Engineer: The target is nuclear transport factor 2 from Leptospira vanthielii: MKIPKIAETLIQASNERDVEMYLSCFTQNAIYADIGEKETVVGKKAIEKNFREMKYEVHTEPTHIEETSDKITMKVKATGNFKGSPLHFEYQIKLQSGLIQDLKIDLI

The starting antibody Fv, with VH and VL each numbered sequentially, is: VH: QVQLVQSGAEVRKPGASVKVSCKASGDTSGSILASWVRQAPGQGLEWMGSINLIFDYTAYAQKFQGRVTITADESTSTAYMELSSLRSEDTAIYYCARDSPGVSSMVSWGKGTLVTVSS VL: DIQMTQSPSTLSASIGDRVTITCRASEGVLDLLAWYQQKPGKAPKLLIYKASNLASGAPSRFSGSGSGTDFTLTISSLQPDDFATYYCQQNASPPLTFGGGTKLEIK

Predicted starting complex, target first:
Amino acid sequence: MKIPKIAETLIQASNERDVEMYLSCFTQNAIYADIGEKETVVGKKAIEKNFREMKYEVHTEPTHIEETSDKITMKVKATGNFKGSPLHFEYQIKLQSGLIQDLKIDLI
Amino acid sequence: QVQLVQSGAEVRKPGASVKVSCKASGDTSGSILASWVRQAPGQGLEWMGSINLIFDYTAYAQKFQGRVTITADESTSTAYMELSSLRSEDTAIYYCARDSPGVSSMVSWGKGTLVTVSS
Amino acid sequence: DIQMTQSPSTLSASIGDRVTITCRASEGVLDLLAWYQQKPGKAPKLLIYKASNLASGAPSRFSGSGSGTDFTLTISSLQPDDFATYYCQQNASPPLTFGGGTKLEIK
Repeated sequence: MKIPKIAETLIQASNERDVEMYLSCFTQNAIYADIGEKETVVGKKAIEKNFREMKYEVHTEPTHIEETSDKITMKVKATGNFKGSPLHFEYQIKLQSGLIQDLKIDLI
Repeated sequence: QVQLVQSGAEVRKPGASVKVSCKASGDTSGSILASWVRQAPGQGLEWMGSINLIFDYTAYAQKFQGRVTITADESTSTAYMELSSLRSEDTAIYYCARDSPGVSSMVSWGKGTLVTVSS
Repeated sequence: DIQMTQSPSTLSASIGDRVTITCRASEGVLDLLAWYQQKPGKAPKLLIYKASNLASGAPSRFSGSGSGTDFTLTISSLQPDDFATYYCQQNASPPLTFGGGTKLEIK
């Protein structure tokens, strides 16, 4: 499966818990929304706080991807120490200048 | 399709507590949130709180923080809302609601439970 | 907390009219906004989710638009069944606040 570089970097950084690599994927004023959790944060500082405060061990692997010029829709399988593991999510990524401007995560 | 059946009307005195139940039937797989919304007579809808059915945490509106407890029992597919230190202004219809995958909004609603608080 | 300002609070219209109702969020909520219809004595019913998606069982004359802070519910040709109160709700962050409602009345 061919994965856009920005999405591959995002998944790798998340799985490795690499804060610098993770934040490098986003624009300065990016919006991160976990739709199921009703959690929406704006800007790298808030995204960093949200990333550092993750209380679950989660491994994420892409299972399907669709790409247009400025959007990536990526289905993922998340395995971890949370109830109901594994769960499946859809990442809806909007790009600006090659970086993530919006990331929405929806349980499917 | 999910159907939500709520417990019956309640009458309480100020200072008491009330616990309302909401039993789900049908295909409950995929629901993420169970939510409680109230409506005082002649007033709008007011979100009280929700319980995340996957990760087992709750969120409450600030005005109810410390007085409301929302719980769920998976074995009976039943959510509960308990409101303590009741006041006359807590007189309202209390609705339960659930989302479904991909919708992220309250797609299923109970018929409501009238709670009357009077001295 | 994200405040949801809904207008008008009351709207009088005739059967066949095109009706618009607006909802404004105090902070950006992306497209995470729902519209509900409520008739007297009944529970709310979901009409629109994620700003523009028609809920299952909702009539096709209902449509939603907007993103960020400004949202609109439109009824293209008002029917007798549409006289009700309409609420918006943001689903982006708790508290999951509702607008104050719009009562749609027969003219």

Analyst: All structures and binding effects here are computed predictions, not laboratory measurements.

Engineer: Would the binder bind better or worse with phenylalanine in place of VL Leu30, in CDR-L1?

Analyst: Far worse, by prediction. Leucine rests against target Ile31 and Lys104, and the variant cannot be placed reliably. Perhaps a rigid ring fits poorly there.

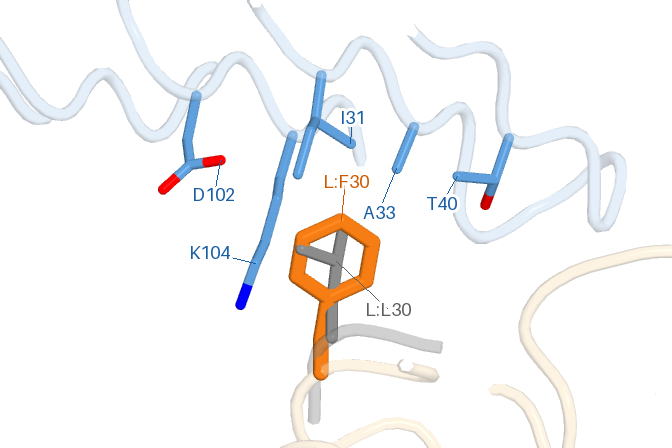
Phenylalanine (orange) in place of VL Leu30 (gray), with target residues in blue, including Ile31 and Lys104. Dashes in these pictures mark polar contacts in a single prediction; a bond that most other predictions lack is treated as absent in the text.

Engineer: Does tyrosine in place of VH Ile54, with glycine in place of VL Leu96, weaken or strengthen the grip?

Analyst: It greatly weakens the predicted grip. The isoleucine in CDR-H2 meets target Leu87, and the leucine in CDR-L3 meets target Lys38. No dependable complex emerges, and either added bulk or lost packing could be responsible.

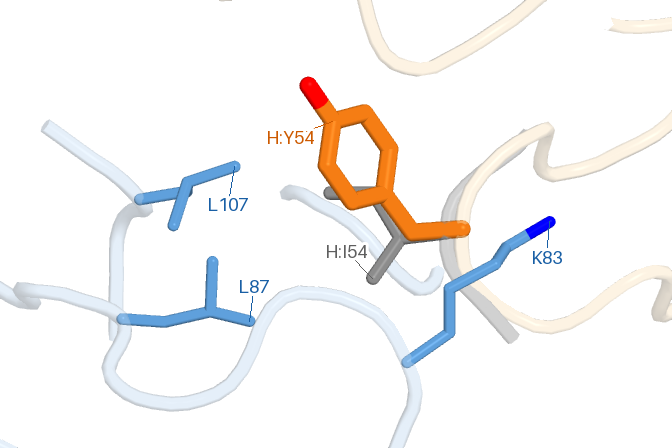
Tyrosine in place of VH Ile54, overlaid on the earlier pose, near target Lys83, Leu87 and Leu107.

Engineer: Up, down or flat: how does lysine in place of VH Ser104, in CDR-H3, affect binding?

Analyst: Predicted binding goes sharply down. The serine has a backbone hydrogen bond with target Lys38. The variant's placement is uncertain, but a long, positive side chain may crowd or repel that lysine.

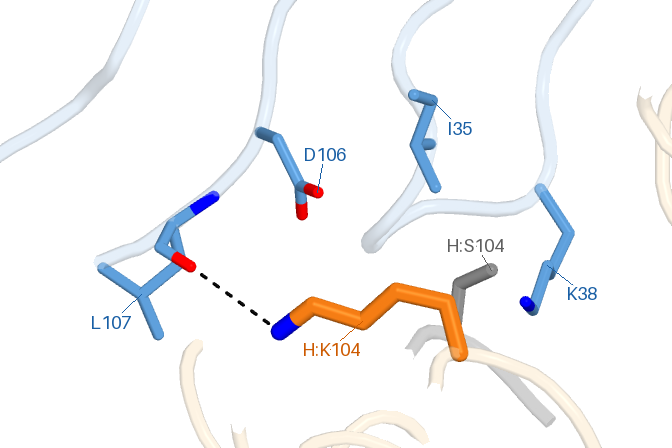
Lysine in place of VH Ser104, near target Ile35, Lys38 and Asp106.

Engineer: Is the variant with glutamine in place of VL Leu30 a poorer binder than the running best?

Analyst: Yes, it is predicted to be much poorer, with no trustworthy binding arrangement. Since both polar and aromatic replacements suffer, target Ile31 and the hydrocarbon stem of target Lys104 seem to prefer a medium aliphatic partner.

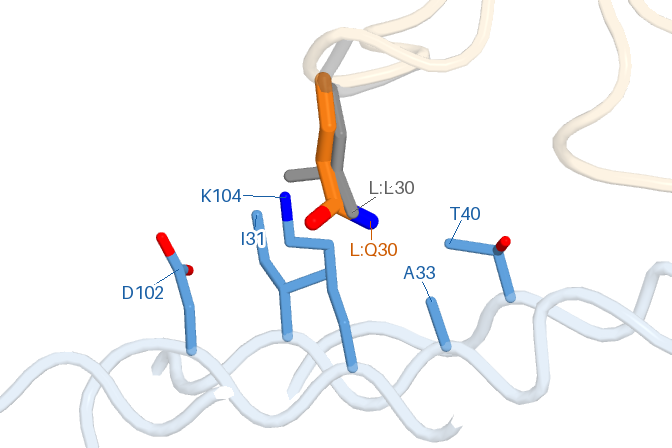
Glutamine in place of VL Leu30, overlaid on the earlier pose, near target Ile31 and Lys104.

Engineer: Imagine changing only CDR-L3, with threonine in place of VL Pro94. How would affinity compare?

Analyst: Predicted affinity is higher, making this the running best. Threonine keeps proline's packing against target Lys38 and adds a hydrogen bond between their backbones. Proline has no amide hydrogen to donate, which plausibly explains the gain.

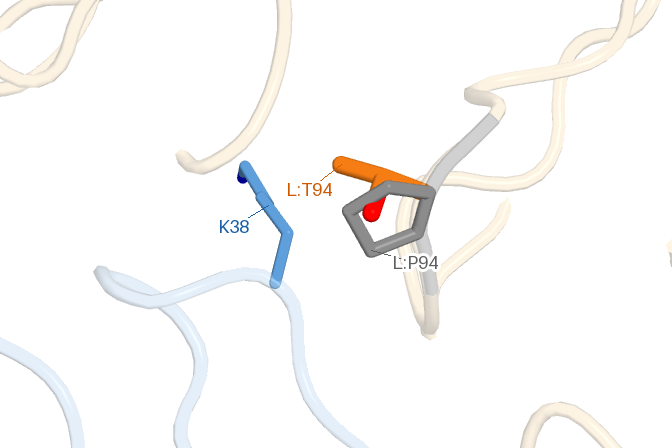
Threonine in place of VL Pro94, beside target Lys38.

Engineer: Where does phenylalanine in place of VH Leu53, in CDR-H2, stand against the running best?

Analyst: Ahead in the prediction, so it stays. Either residue only grazes target Lys83, so the benefit may be indirect. VH Asn52 gains a hydrogen bond to the backbone of target Gly36, and VH Phe55 settles against that glycine. Meanwhile, VH Ile32, Leu33 and Phe55 lose packing with target Gly36, Lys38 and Tyr56, respectively.

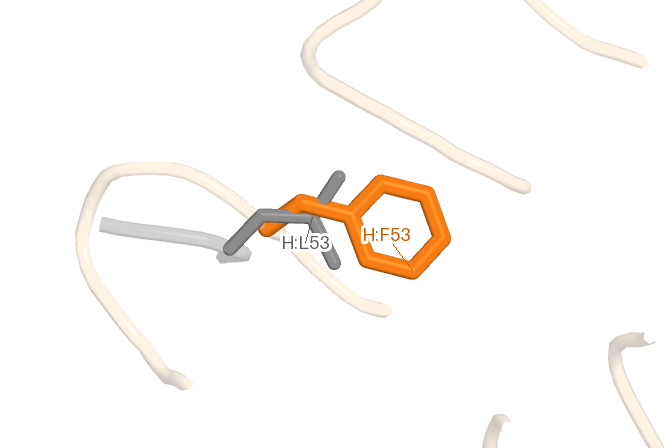
Phenylalanine in place of VH Leu53, with no target residue close enough to draw.

Engineer: Is binding better or worse with phenylalanine in place of VH Pro101 and aspartate in place of VL Asn91?

Analyst: Better, as modelled, and both carry forward. In CDR-H3, proline has no lasting target contact, whereas phenylalanine covers the hydrophobic target residues Leu107 and Ile108. VL position 91, in CDR-L3, only brushes target Lys38 either way, though aspartate offers a complementary charge. VH Leu33 also regains its packing on that lysine. Neither replacement can take sole credit.

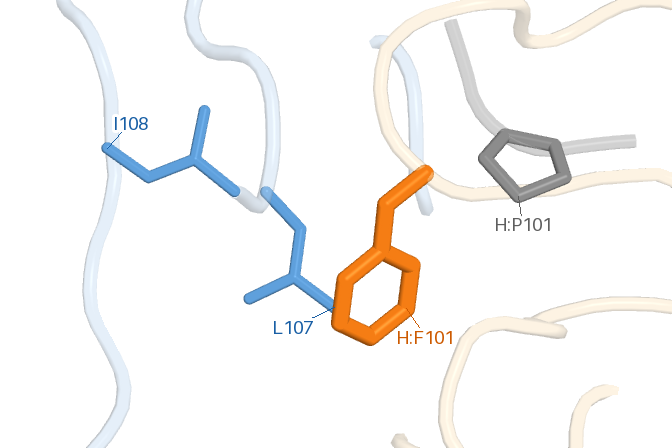
Phenylalanine in place of VH Pro101, beside target Leu107 and Ile108.

Engineer: Does glutamine in place of VL Ala92, in CDR-L3, weaken or strengthen the grip?

Analyst: It weakens the computed grip severely. Alanine makes backbone hydrogen bonds with target Glu39 and Thr40, while the variant has no reliable fit. Such a close approach to the strand probably leaves little room for glutamine.

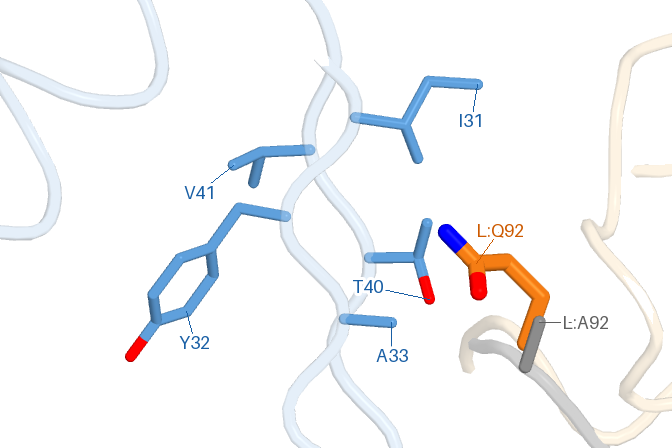
Glutamine in place of VL Ala92, overlaid on the earlier pose, near target Ile31, Ala33 and Thr40.

Engineer: Up, down or flat for asparagine in place of VH Phe55, in CDR-H2?

Analyst: Far down in predicted binding. The ring lies against target Gly36, Glu37 and Phe89, and without it the complex is uncertain. A small polar amide likely cannot cover the same surface.

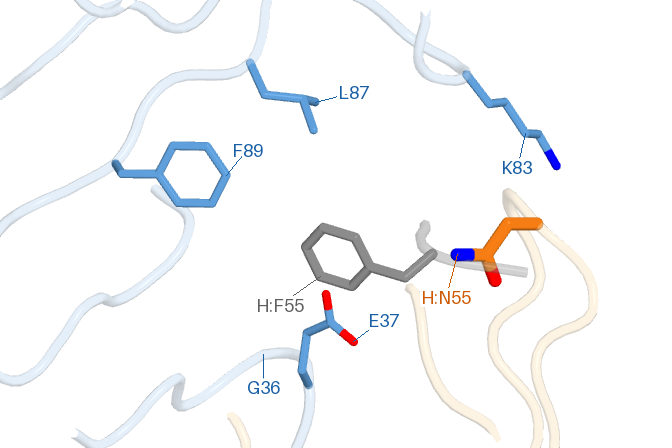
Asparagine in place of VH Phe55, overlaid on the earlier pose, near target Gly36, Glu37 and Phe89.

Engineer: Does tyrosine in place of VL Leu96 make a poorer binder?

Analyst: Yes, a far poorer one by prediction. Tyrosine still packs against target Lys38 and adds a hydrogen bond to its backbone, while VH Phe55 and Gly102 gain contacts with target Tyr56 and Leu107, respectively. However, VL Ala92 loses its backbone bond to target Glu39, VH Ile54 leaves target Leu107, and VH Phe55 leaves target Phe89. The larger ring may shift the whole interface unfavorably.

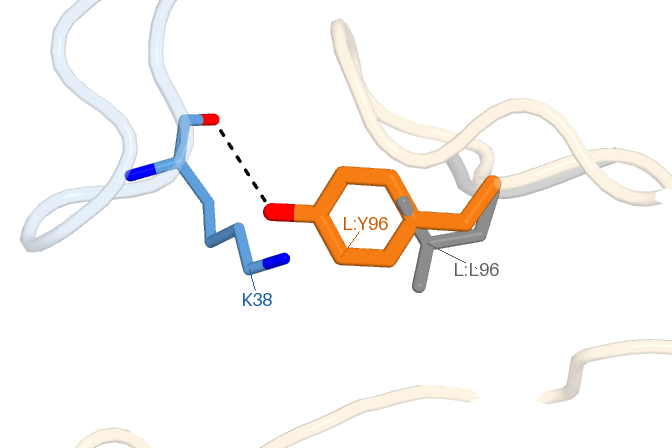
Tyrosine in place of VL Leu96, beside target Lys38.

Engineer: Imagine the running best with proline in place of VL Thr94. How would affinity compare?

Analyst: Expected affinity is lower. Proline still touches target Lys38 but loses the backbone bond. VL Asp91 gains one with that lysine, yet VL Leu96 stops packing there, and VL Ser93 loses its hydrogen bond to target Thr40. This reversal supports the value of a backbone donor.

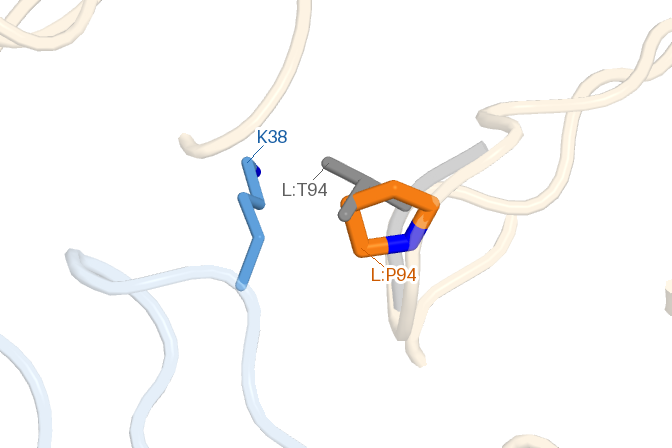
Proline in place of VL Thr94, beside target Lys38.

Engineer: Where does phenylalanine in place of VH Ser29, in CDR-H1, stand?

Analyst: About level in predicted binding, so serine stays. Neither residue steadily engages the target, which may explain the tolerance, although VL Leu96 loses its packing against target Lys38.

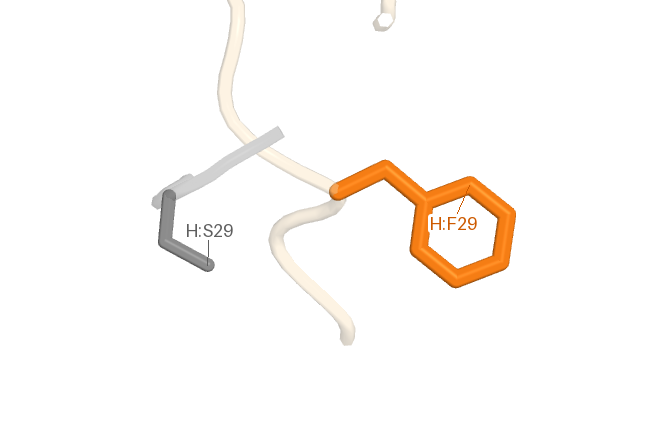
Phenylalanine in place of VH Ser29, with the old binder overlaid on the new pose and no target residue nearby.

Engineer: Is binding better or worse with lysine in place of VH Gly102, in CDR-H3?

Analyst: Neither, it is predicted to be similar, and glycine remains. Glycine skims target Asp106 and Leu107. Lysine forms no persistent contact, despite the nearby negative charge.

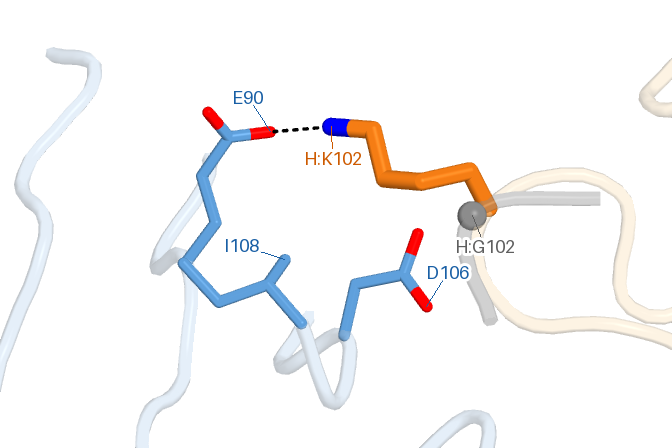
Lysine in place of VH Gly102, near target Glu90, Asp106 and Ile108.

Engineer: Does histidine in place of VH Gly102 weaken or strengthen the grip?

Analyst: The modelled grip is essentially unchanged, so the running best stands. Histidine only brushes the same two target residues, and VL Leu96 loses its packing against target Lys38. VH position 102 appears peripheral.

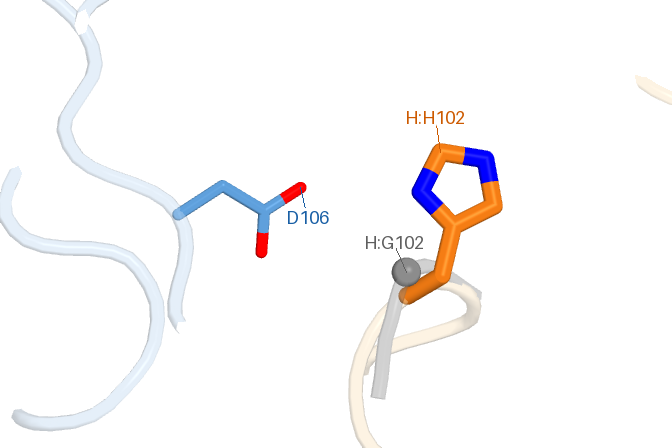
Histidine in place of VH Gly102, near target Asp106.

Engineer: Up, down or flat for proline in place of VH Phe55, plus threonine in place of VL Asp31?

Analyst: Steeply down in the prediction, with no credible placement. The pair removes the ring against target Gly36, Glu37 and Phe89, along with the CDR-L1 charge that forms a salt bridge with target Lys104. Either loss could matter.

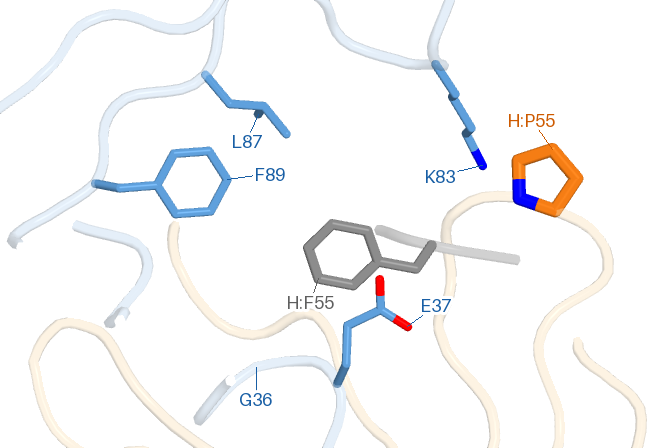
Proline in place of VH Phe55, overlaid on the earlier pose, near target Gly36, Glu37 and Phe89.

Engineer: Is the binder poorer with tyrosine in place of both VH Asp56, in CDR-H2, and VL Lys50, in CDR-L2?

Analyst: Yes, much poorer as computed. The aspartate's salt bridge with target Lys83 becomes simple packing. The lysine's bridge with target Asp106 gives way to faint contact with target Ile35 and Asp106, and VH Phe101 loses its packing on target Leu107. Neutral rings seem poor substitutes for paired charges, though the two effects cannot be separated.

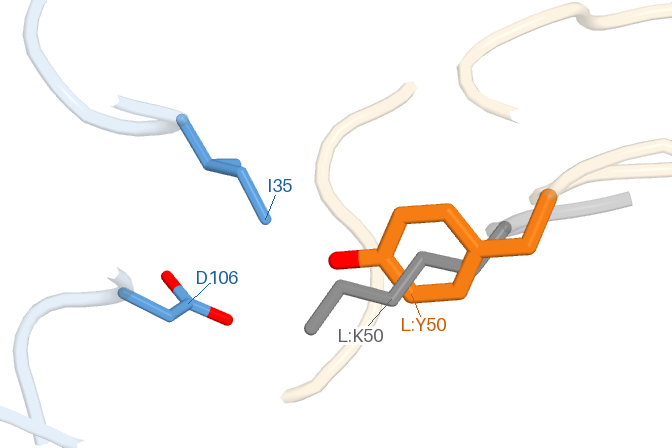
Tyrosine in place of VL Lys50, near target Ile35 and Asp106.

Engineer: Which design is best overall?

Analyst: The one carrying VH Phe53, VH Phe101, VL Asp91 and VL Thr94. It is predicted to bind far better than the start, with a confidently modelled interface.

Its sequence is: VH: QVQLVQSGAEVRKPGASVKVSCKASGDTSGSILASWVRQAPGQGLEWMGSINFIFDYTAYAQKFQGRVTITADESTSTAYMELSSLRSEDTAIYYCARDSFGVSSMVSWGKGTLVTVSS VL: DIQMTQSPSTLSASIGDRVTITCRASEGVLDLLAWYQQKPGKAPKLLIYKASNLASGAPSRFSGSGSGTDFTLTISSLQPDDFATYYCQQDASTPLTFGGGTKLEIK

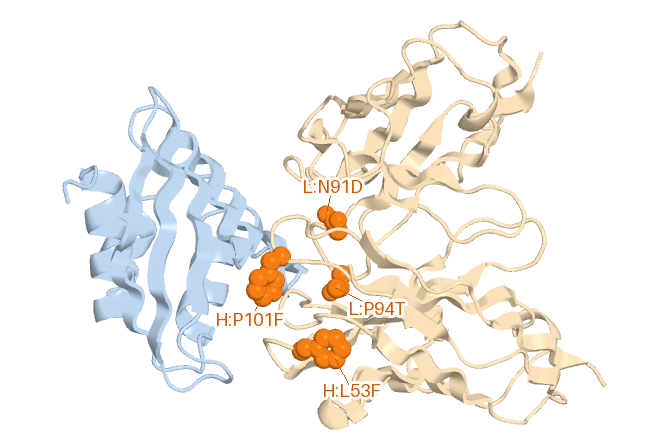
The final complex, with the target pale blue, the binder pale orange and the changed side chains as orange spheres.

Engineer: What does this target want from a binder?

Analyst: The predictions favor backbone hydrogen bonding along target Lys38 to Thr40, with small alanine at VL 92, a backbone donor such as threonine at VL 94, and leucine at VL 96. They favor hydrophobic cover from aliphatic VL Leu30 and aromatic VH Phe55, helped by VH Phe53 and by VH Phe101 together with VL Asp91. The favored design also retains salt bridges from VH Asp56 and Glu74 to target Lys83, VL Asp31 to target Lys104, and VL Lys50 to target Asp106.

VH 29 and 102 tolerate the replacements tried without predicted gain. The predictions argue against extra bulk at VL 92 or 96, proline at VL 94, lysine at VH 104, a ring or polar amide at VL 30, and giving up the ring at VH 55.